# Side-chain recognition between a minibinder and an S-adenosyl-L-methionine methyltransferase

A protein surface that mixes nonpolar side chains, charged groups and exposed backbone poses a problem of balance: a partner must cover the oily patches without stranding polar atoms away from water. The site considered here, on an S-adenosyl-L-methionine methyltransferase, presented that mixture across helices, strands and loops. Its partner was a 73-residue minibinder.

Target sequence: MSRLDSFIRRLSAQRDILNHVEADLDLPDQGALMEIGLGNGRTFNHLRELFPNRRIIAFDRAMGAHASSVPAVEDLVIGEISQTAPAFIGTDAAMVHADIGTGYPEKDAVTLTWLPDLAAGMLAKGGIAISGLPLDHAMLKPLPVPESVPTDRYFLYRKI

Starting binder sequence: MPEDRPLSPAEQREAYERFYAEFKRRFPGSKPPVQSFVYGMGYQARRLGLKTLRELKALFEDKLEAYREYVAQ

Folding the sequences together gives this model.
């Protein structure tokens, strides 16, 4: 599989799982959407389109998004995510979307020392976590992903 | 003291900064920057319509408990 084909497959999976959450799952009536890892802002922009009436708070080490995809200053938290995002634990988010997996086992293992706990801590009961890495947490119940999303590409959970 | 009077935005920010000092005392190994802590408190207070010192103290205690659970993992 070429690097281009892999990239297209990843983007399609991202779009499809976000569309699935909007269309098919119940979210808490209130609460922000937490975008863990902004990157170039593609999924942030898609979330704005899917959930125009919800606030989105984005977290990234640095701003790399295109101008049209940059969150407003009050919606962007810049800094090492493992240090800045814990300030939002207990805020009863409706969704956490975390696409910060690298594919390098050692780096992803470090991320997994904090990401499951962060996601569970941010979410309201009944909220949804979407992750590029598997989240092992007692309060996060796995949900099936759409057939168009490869089973090992993205993971979906409901906070209990 | 009227802990039940609505605080101005400036007074709320001052309260959040005092809460941050207590948060750091309770969790000396924690790394959240003051700016993200203040944003998180302000965001949640606005979402819940909280404006009095009594309400903000209760919110802060809830945040301390949630953070305690987070760091205990």
């Amino acid at each position: 599989m070429s690097r281009l084909d892999s990239f297209i497959r990843r983007l399609s999976a991202q779009r499809d799982i976000l569309n699935h959450v909007e269309a098919d799952l119940d979210l808490p009536d209130q609460g922000a959407l937490m975008e863990i890892g902004l990157g170039n802002g593609r999924t942030f922009n898609h979330l704005r389109e899917l959930f125009p009436n919800r606030r989105i708070i984005a977290f990234d080490r640095a701003m790399g998004a295109h101008a049209s995809s940059v969150p407003a200053v009050e919606d962007l938290v810049i800094g090492e995510i493992s240090q800045t995002a814990p300030a939002f634990i207990g805020t009863d988010a409706a969704m956490v979307h975390a696409d910060i997996g690298t594919g390098y086992p050692e780096k992803d293992a470090v991320t997994l020392t904090w990401l499951p706990d962060l996601a569970a801590g941010m979410l309201a009961k009944g909220g949804i976590a979407i992750s590029g890495l598997p989240l092992d947490h007692a309060m996060l119940k796995p949900l099936p992903v759409p057939e168009s999303v490869p089973t090992d590409r993205y993971f979906l959970y409901r906070k209990i | 003291m009227p802990e039940d009077r609505p605080l101005s935005p400036a007074e709320q920010r001052e309260a959040y900064e005092r809460f941050y000092a207590e948060f750091k005392r309770r969790f000396p190994g924690s790394k959240p920057p003051v700016q993200s802590f203040v944003y998180g408190m302000g965001y949640q207070a606005r979402r819940l319509g909280l404006k009095t010192l009594r309400e903000l103290k209760a919110l802060f205690e809830d945040k301390l408990e949630a953070y305690r659970e987070y760091v205990a993992q």

The starting design met the target through its second helix, the preceding loop, its third helix and its C-terminus. Each round mutated the running best, initially this design, and was judged against it. All structures and effects on binding were computed, and none was measured in an experiment.

Round 1. Together, p.Pro32Tyr, p.Ser36Tyr, p.Tyr43Met and p.Lys63Ile appeared to compromise predicted binding. Binder Pro32 had grazed target Gln83 and Ala87, Ser36 had rested on target Thr84, Tyr43 had covered target Arg55, Ile57 and Thr91, and Lys63 had hydrogen-bonded to the target backbone at Ala87 and Ile89. The variant could not be placed reliably, and no single mutation could be blamed.

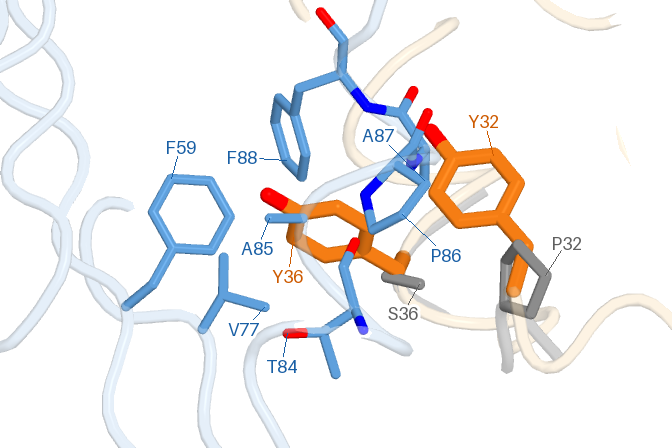
Mutations p.Ser36Tyr and p.Pro32Tyr overlaid on the earlier pose near target Thr84, Ala87 and Phe88, with old side chains gray, new ones orange and target residues blue. Dashes in these pictures mark polar contacts in a single prediction; only those that persist from model to model count as bonds in the text.

Round 2. With p.Lys31Gln, the binder was predicted to bind the target about as well as before. Binder Lys31, in the loop, had leaned on target Gln83, whereas the shorter, uncharged glutamine found no lasting partner. That contact seemed to be worth little, and the starting design remained the running best.

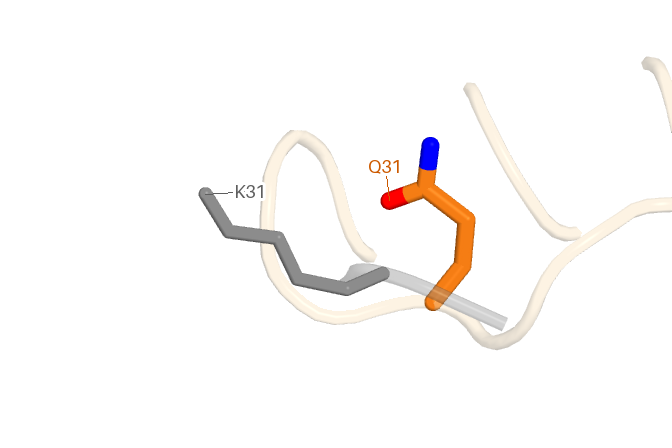
Mutation p.Lys31Gln, with the old binder overlaid on the new pose and no target residue near enough to draw.

Round 3. Against the target, the p.Tyr39Gln form was predicted to perform far better than the running best. In the binder's second helix, Tyr39 had lain against target Phe88. Glutamine kept that contact, reached target Val77 and hydrogen-bonded to the backbone of target Leu76. Binder Tyr43 also gained contact with target Phe88, while binder Lys31 left target Gln83. A slim, flexible amide probably suited the backbone of this target strand better than a rigid ring did. The mutation was carried forward.

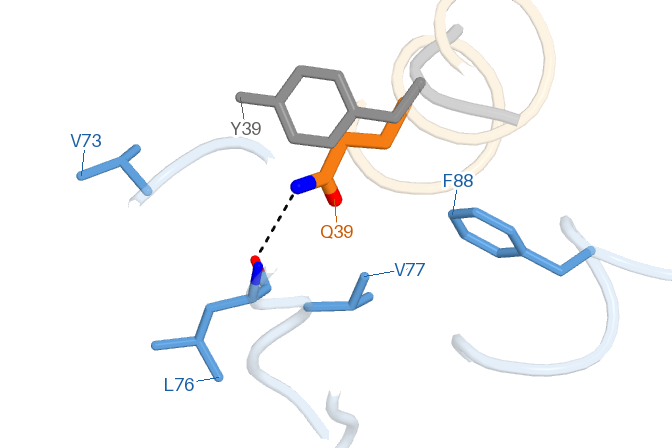
Mutation p.Tyr39Gln beside target Val73, Leu76, Val77 and Phe88.

Round 4. The computed affinity conferred by p.Ser30Pro, p.Ser36Lys, p.Tyr43Ser and p.Arg47Glu trailed that of the running best by a wide margin. Binder Ser30 had hydrogen-bonded to target Gln83, Ser36 had touched target Thr84, and Arg47 had bonded to the backbone of target Thr91. Binder Tyr43 had spanned target Ala32, Arg55, Ile57, Phe88 and Thr91, with a hydrogen bond to the Ala32 backbone. No dependable pose emerged. Losing that broad ring or lengthening binder residue 36 may have hurt, but the effects were inseparable.

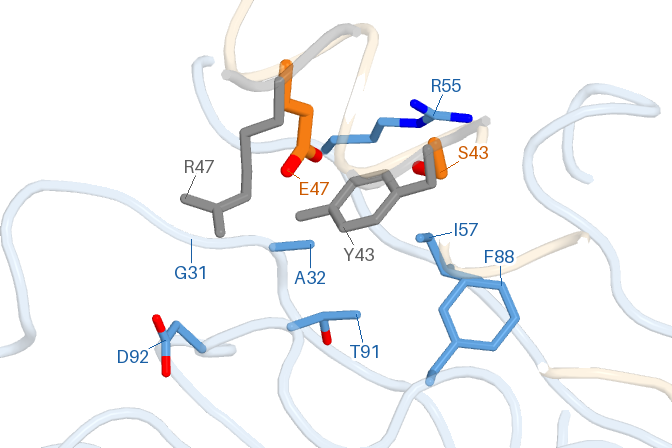
Mutations p.Tyr43Ser and p.Arg47Glu overlaid on the earlier pose near target Ala32, Arg55, Ile57, Phe88, Thr91 and Asp92.

Round 5. Adding p.Gly40Tyr to the binder was expected to make binding much weaker. Binder Gly40, in the second helix, had just brushed target Ala87 and Phe88, and the tyrosine variant had no trustworthy placement. Glycine lets a helix approach a surface closely, so the likely difficulty was a lack of room for the ring.

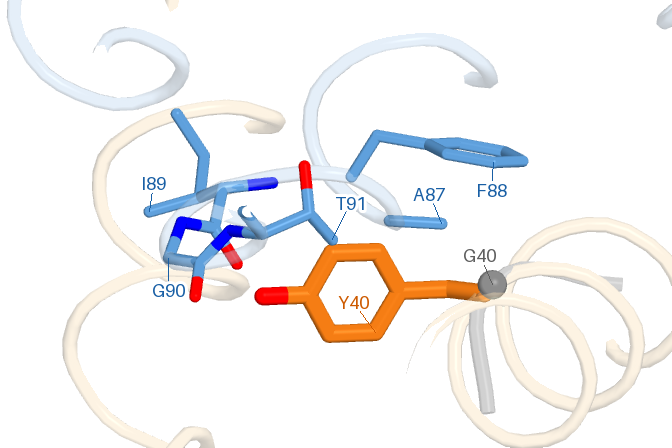
Mutation p.Gly40Tyr overlaid on the earlier pose near target residues Ala87 through Thr91.

Round 6. In the prediction, p.Ser36Trp appeared to compromise binding severely. The small binder Ser36 had sat against target Thr84, but with tryptophan the arrangement of the complex became uncertain. Position 36 lay one turn from Gly40 on the same face of the binder helix, and the bulky indole plausibly obstructed the same close approach.

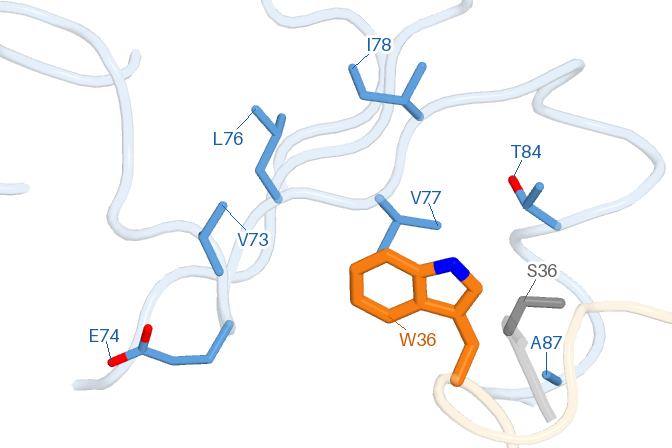
Mutation p.Ser36Trp near target Leu76, Val77, Ile78, Thr84 and Ala87.

Round 7. With p.Pro32Ile, the binder was predicted to bind the target far better. Binder Pro32 had by now settled against target Pro86 and Ala87, and isoleucine met the same residues. Binder Lys31 regained target Gln83, although round 2 had suggested that this mattered little. The contacts therefore did not explain the size of the gain. A branched hydrocarbon may have fitted the nonpolar patch more closely, or removing proline may have relaxed the loop. This variant became the running best.

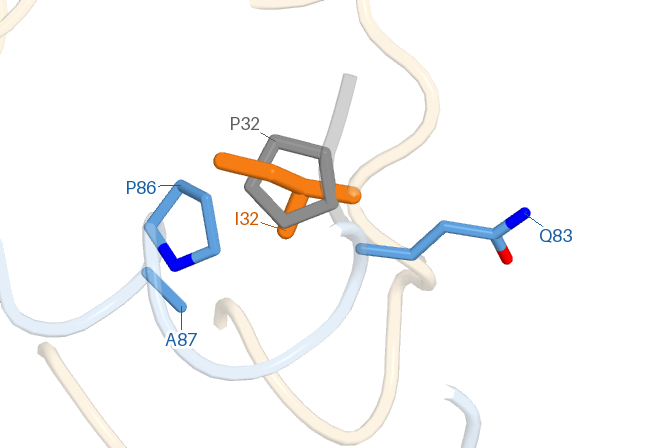
Mutation p.Pro32Ile beside target Gln83, Pro86 and Ala87.

Round 8. The modelled p.Tyr43Leu form performed on a par with the running best. Leucine preserved the packing against target Arg55, Ile57, Phe88 and Thr91 but gave up target Ala32, including the backbone hydrogen bond. Binder Gln39 lost target Val77, and binder Arg47 exchanged its bond to the target Thr91 backbone for a salt bridge with target Asp92. Nonpolar coverage thus seemed more important here than the tyrosine hydroxyl, though the new salt bridge may have offset a loss. Tyrosine was retained.

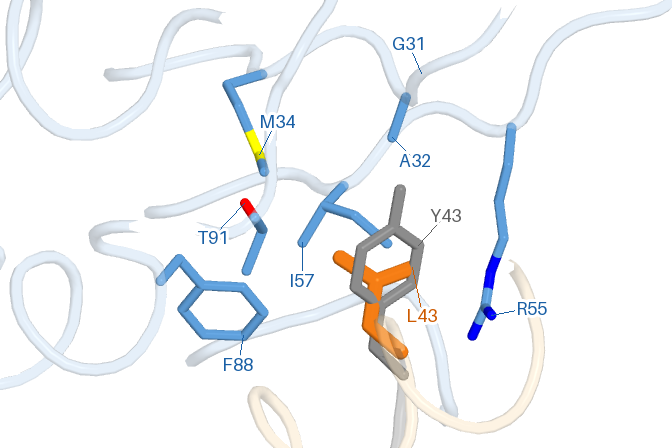
Mutation p.Tyr43Leu among target Ala32, Arg55, Ile57, Phe88 and Thr91.

Round 9. The predicted affinity conferred by p.Ala21Glu roughly equalled that of the running best. Neither alanine nor glutamate at this position in the binder's first helix made persistent contact with the target, so the added charge presumably had little to act on. It was not kept.

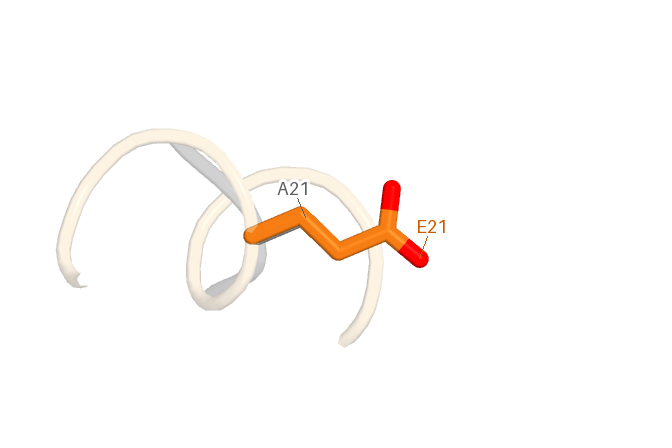
Mutation p.Ala21Glu, with no target residue close enough to be shown.

Round 10. Introducing p.Tyr70Phe was expected to leave binding essentially unchanged. From the binder's third helix, either ring lay against target Pro86, Ile89 and Asp117. The hydroxyl was apparently dispensable for this packing, and the running best kept its tyrosine.

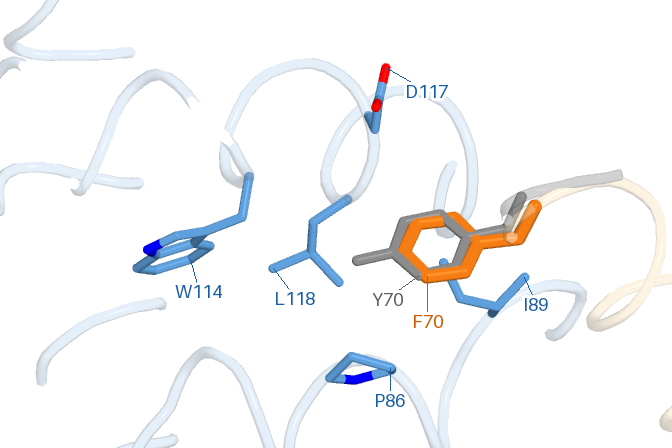
Mutation p.Tyr70Phe near target Pro86, Ile89, Trp114, Asp117 and Leu118.

Round 11. In combination, p.Pro9Glu, p.Ser36Ala, p.Gly40Ala and p.Leu64Val appeared to boost predicted binding. Binder Ala40 nestled against target Ala87 and Phe88, which glycine had only skimmed, and binder Ala36 maintained serine's contact with target Thr84. Binder positions 9 and 64 had no stable target contact before or after, while binder Ala66 newly met target Ile89. Alanine favors helices, and its methyl group could have filled a gap at position 40 too shallow for tyrosine. No mutation was isolated, however, so the credit belonged to the set. All four were carried forward.

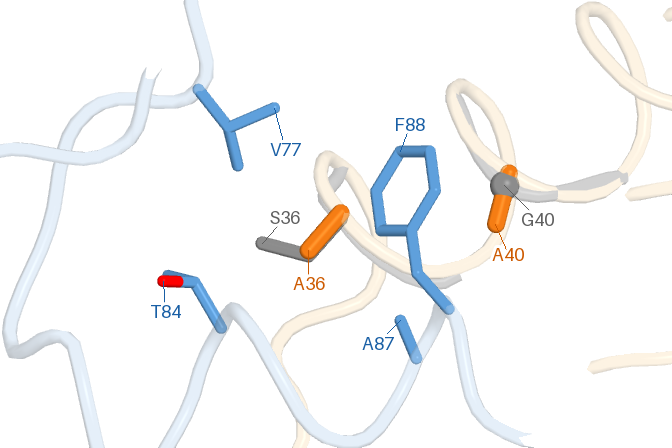
Mutations p.Ser36Ala and p.Gly40Ala beside target Val77, Thr84, Ala87 and Phe88.

Round 12. With p.Gln44Asn, the binder was computed to bind the target much as before. Binder Gln44 had rested on target Thr91. The shorter amide kept that contact and added a hydrogen bond, but binder Tyr43 lost touch with the same threonine. The changes may have cancelled, or the new bond may merely have replaced one to water. Glutamine stayed.

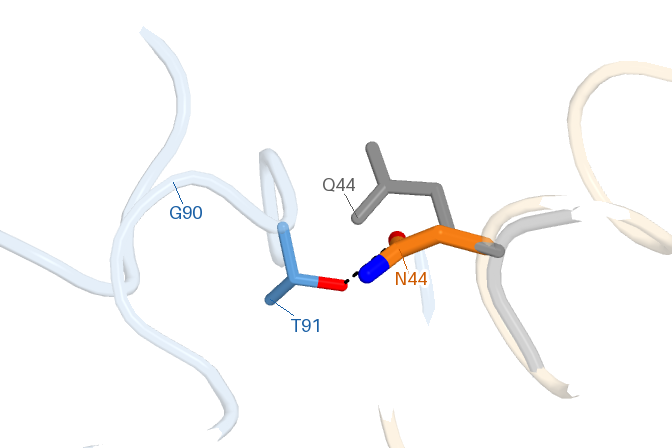
Mutation p.Gln44Asn beside target Gly90 and Thr91.

Round 13. Against the target, the p.Tyr70His form was predicted to perform about level with the running best. Binder Tyr70 had touched target Pro86, Ile89, Asp117 and Leu118, of which the smaller, more polar histidine retained only Ile89 and Asp117. Binder Ala66 also parted from target Ile89. This part of the interface seemed to tolerate reduced packing, and the mutation was not adopted.

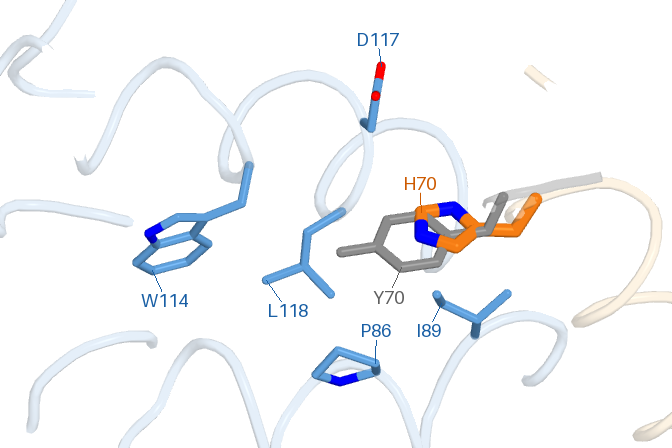
Mutation p.Tyr70His near target Pro86, Ile89, Asp117 and Leu118.

Round 14. The computed affinity conferred by p.Pro33Leu, p.Ala36Tyr, p.Gln44Asn and p.Gln73Ser fell far short of that of the running best. Binder Leu33 lost proline's contacts with target Gln83 and Thr84. Binder Tyr36 kept target Thr84, reached target Val77 and Phe88, and hydrogen-bonded to the target Ile78 backbone. Binder Asn44 stayed on target Thr91 and bonded to the target Gly90 backbone, while binder Ser73 traded packing on target Asp117 and His137, and a bond to the latter, for a hydrogen bond to Asp117. Elsewhere, binder Arg47 gained a salt bridge with target Asp92, but binder Gln39 lost its bond to target Leu76, and binder Tyr43 and Ala66 left target Phe88 and Ile89, respectively. Bulk at position 36 may have displaced contacts more valuable than those it made, although the other mutations could have contributed.

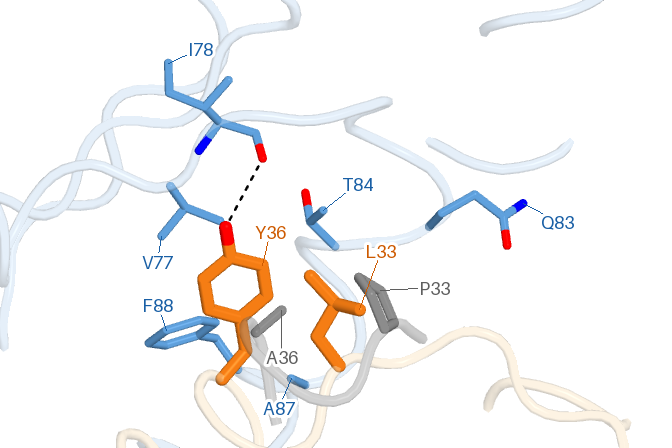
Mutations p.Ala36Tyr and p.Pro33Leu near target Val77, Ile78, Gln83, Thr84 and Phe88.

Round 15. Adding p.Arg46Glu to the binder was expected to make little difference to binding. Binder Arg46 had held its positive charge near target Arg55, and glutamate turned that pairing into a salt bridge. The contacts alone did not account for the neutral result, though water may have screened both the repulsion and the attraction. Arginine remained.

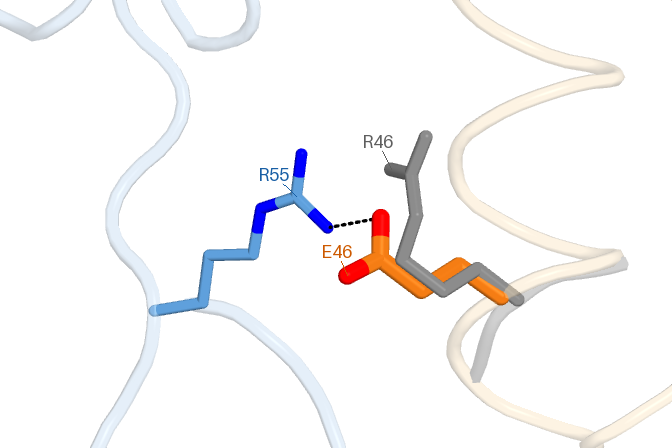
Mutation p.Arg46Glu beside target Arg55.

Round 16. In the calculation, p.Lys63Ala appeared to be neutral. Binder Lys63, in the third helix, had donated a hydrogen bond to the backbone of target Ala87, whereas alanine made no sustained contact. The bond perhaps only just repaid the cost of restraining a flexible, well-hydrated lysine. The running best was unchanged.

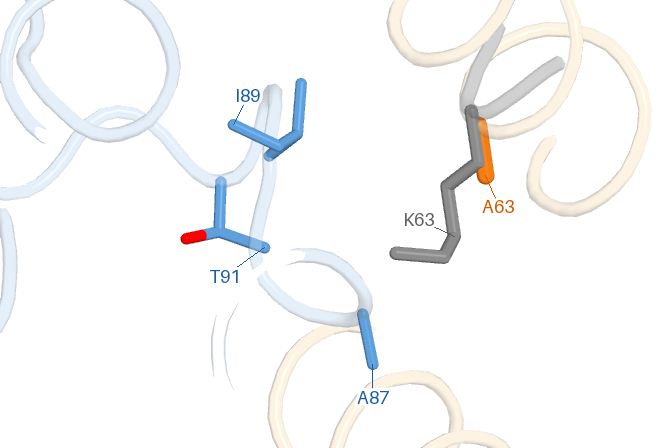
Mutation p.Lys63Ala near target Ala87, Ile89 and Thr91.

Round 17. With p.Ala36Met, the binder was predicted to bind the target less well. Methionine kept alanine's contact with target Thr84 and extended to target Val77, and binder Arg47 formed a salt bridge with target Asp92. However, binder Pro33 came away from target Gln83 and Thr84, and binder Gln39 lost its bond to the target Leu76 backbone. The longer side chain probably acted as a wedge, consistent with the results for tryptophan alone and for tyrosine or lysine in combinations. Alanine was retained.

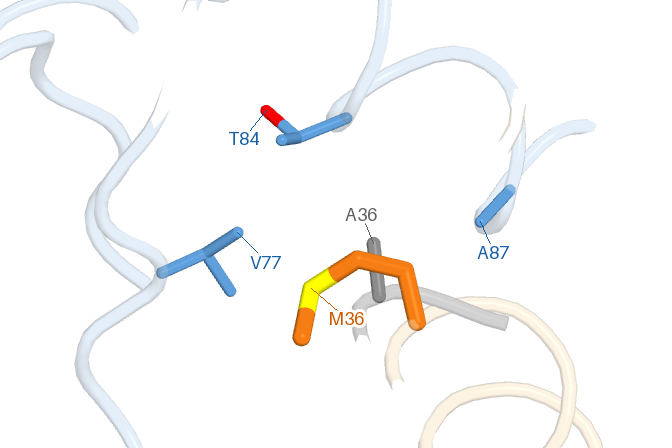
Mutation p.Ala36Met beside target Val77, Thr84 and Ala87.

Round 18. The modelled p.Tyr70Trp form performed comparably to the running best. Tryptophan kept target Pro86, Ile89 and Asp117 and hydrogen-bonded to the Asp117 backbone, but lost target Leu118. Binder Ala66 left target Ile89, and binder Gln73 lost its packing on target Asp117 and its bond to target His137. The larger ring seemed to redistribute contacts without net benefit and was not kept.

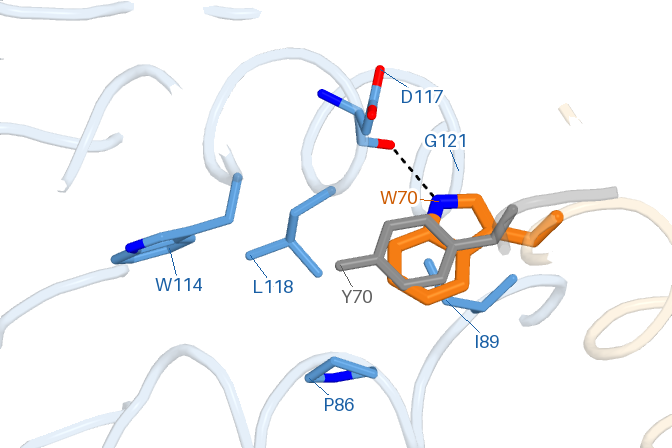
Mutation p.Tyr70Trp near target Pro86, Ile89, Trp114, Asp117 and Leu118.

Round 19. The predicted affinity conferred by p.Arg47Ser about matched that of the running best. Binder Arg47 had hydrogen-bonded to the backbone of target Thr91, while the short serine found no regular partner. As with binder Lys63, a bond from a long, charged side chain apparently added little. Arginine stayed.

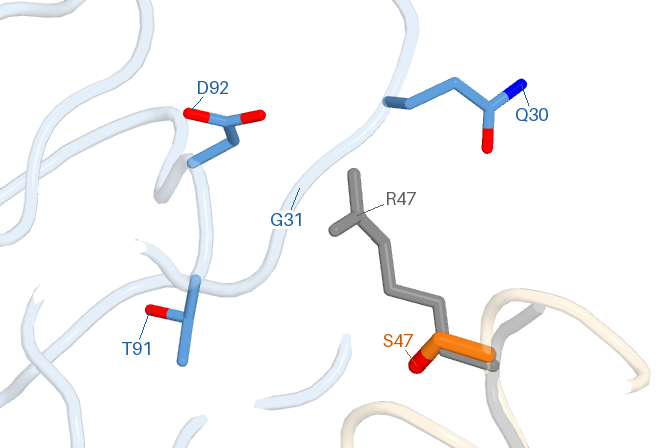
Mutation p.Arg47Ser near target Gln30, Gly31, Thr91 and Asp92.

The best design in the series was that of round 11, carrying p.Pro9Glu, p.Pro32Ile, p.Ser36Ala, p.Tyr39Gln, p.Gly40Ala and p.Leu64Val. It was predicted to bind far better than the start, and its interface was modelled with confidence.

Final binder sequence: MPEDRPLSEAEQREAYERFYAEFKRRFPGSKIPVQAFVQAMGYQARRLGLKTLRELKALFEDKVEAYREYVAQ

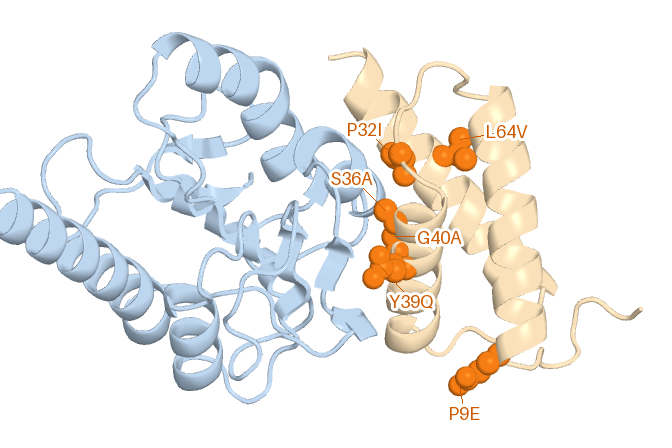
The whole final complex, with the target pale blue, the binder pale orange and the side chains that differ from the start shown as orange spheres.

Overall, the predictions favored an interface carried by the binder's second helix and the loop before it. They most clearly preferred glutamine at binder position 39, bonded to the target Leu76 backbone, and isoleucine at binder position 32, against target Pro86 and Ala87. Binder positions 36 and 40, facing target Thr84, Ala87 and Phe88, called for small side chains, with alanine at both in the best design. At binder position 43, either tyrosine or leucine served to cover the patch around target Ile57 and Phe88, and binder position 70 accepted every aromatic ring tried. Individual changes at binder positions 31, 44, 46, 47 and 63 made little predicted difference, even when they added a hydrogen bond or salt bridge. The predictions chiefly counselled against bulk at binder positions 36 and 40, and against extra contacts obtained at the expense of the binder's loop packing and its Gln39 hydrogen bond.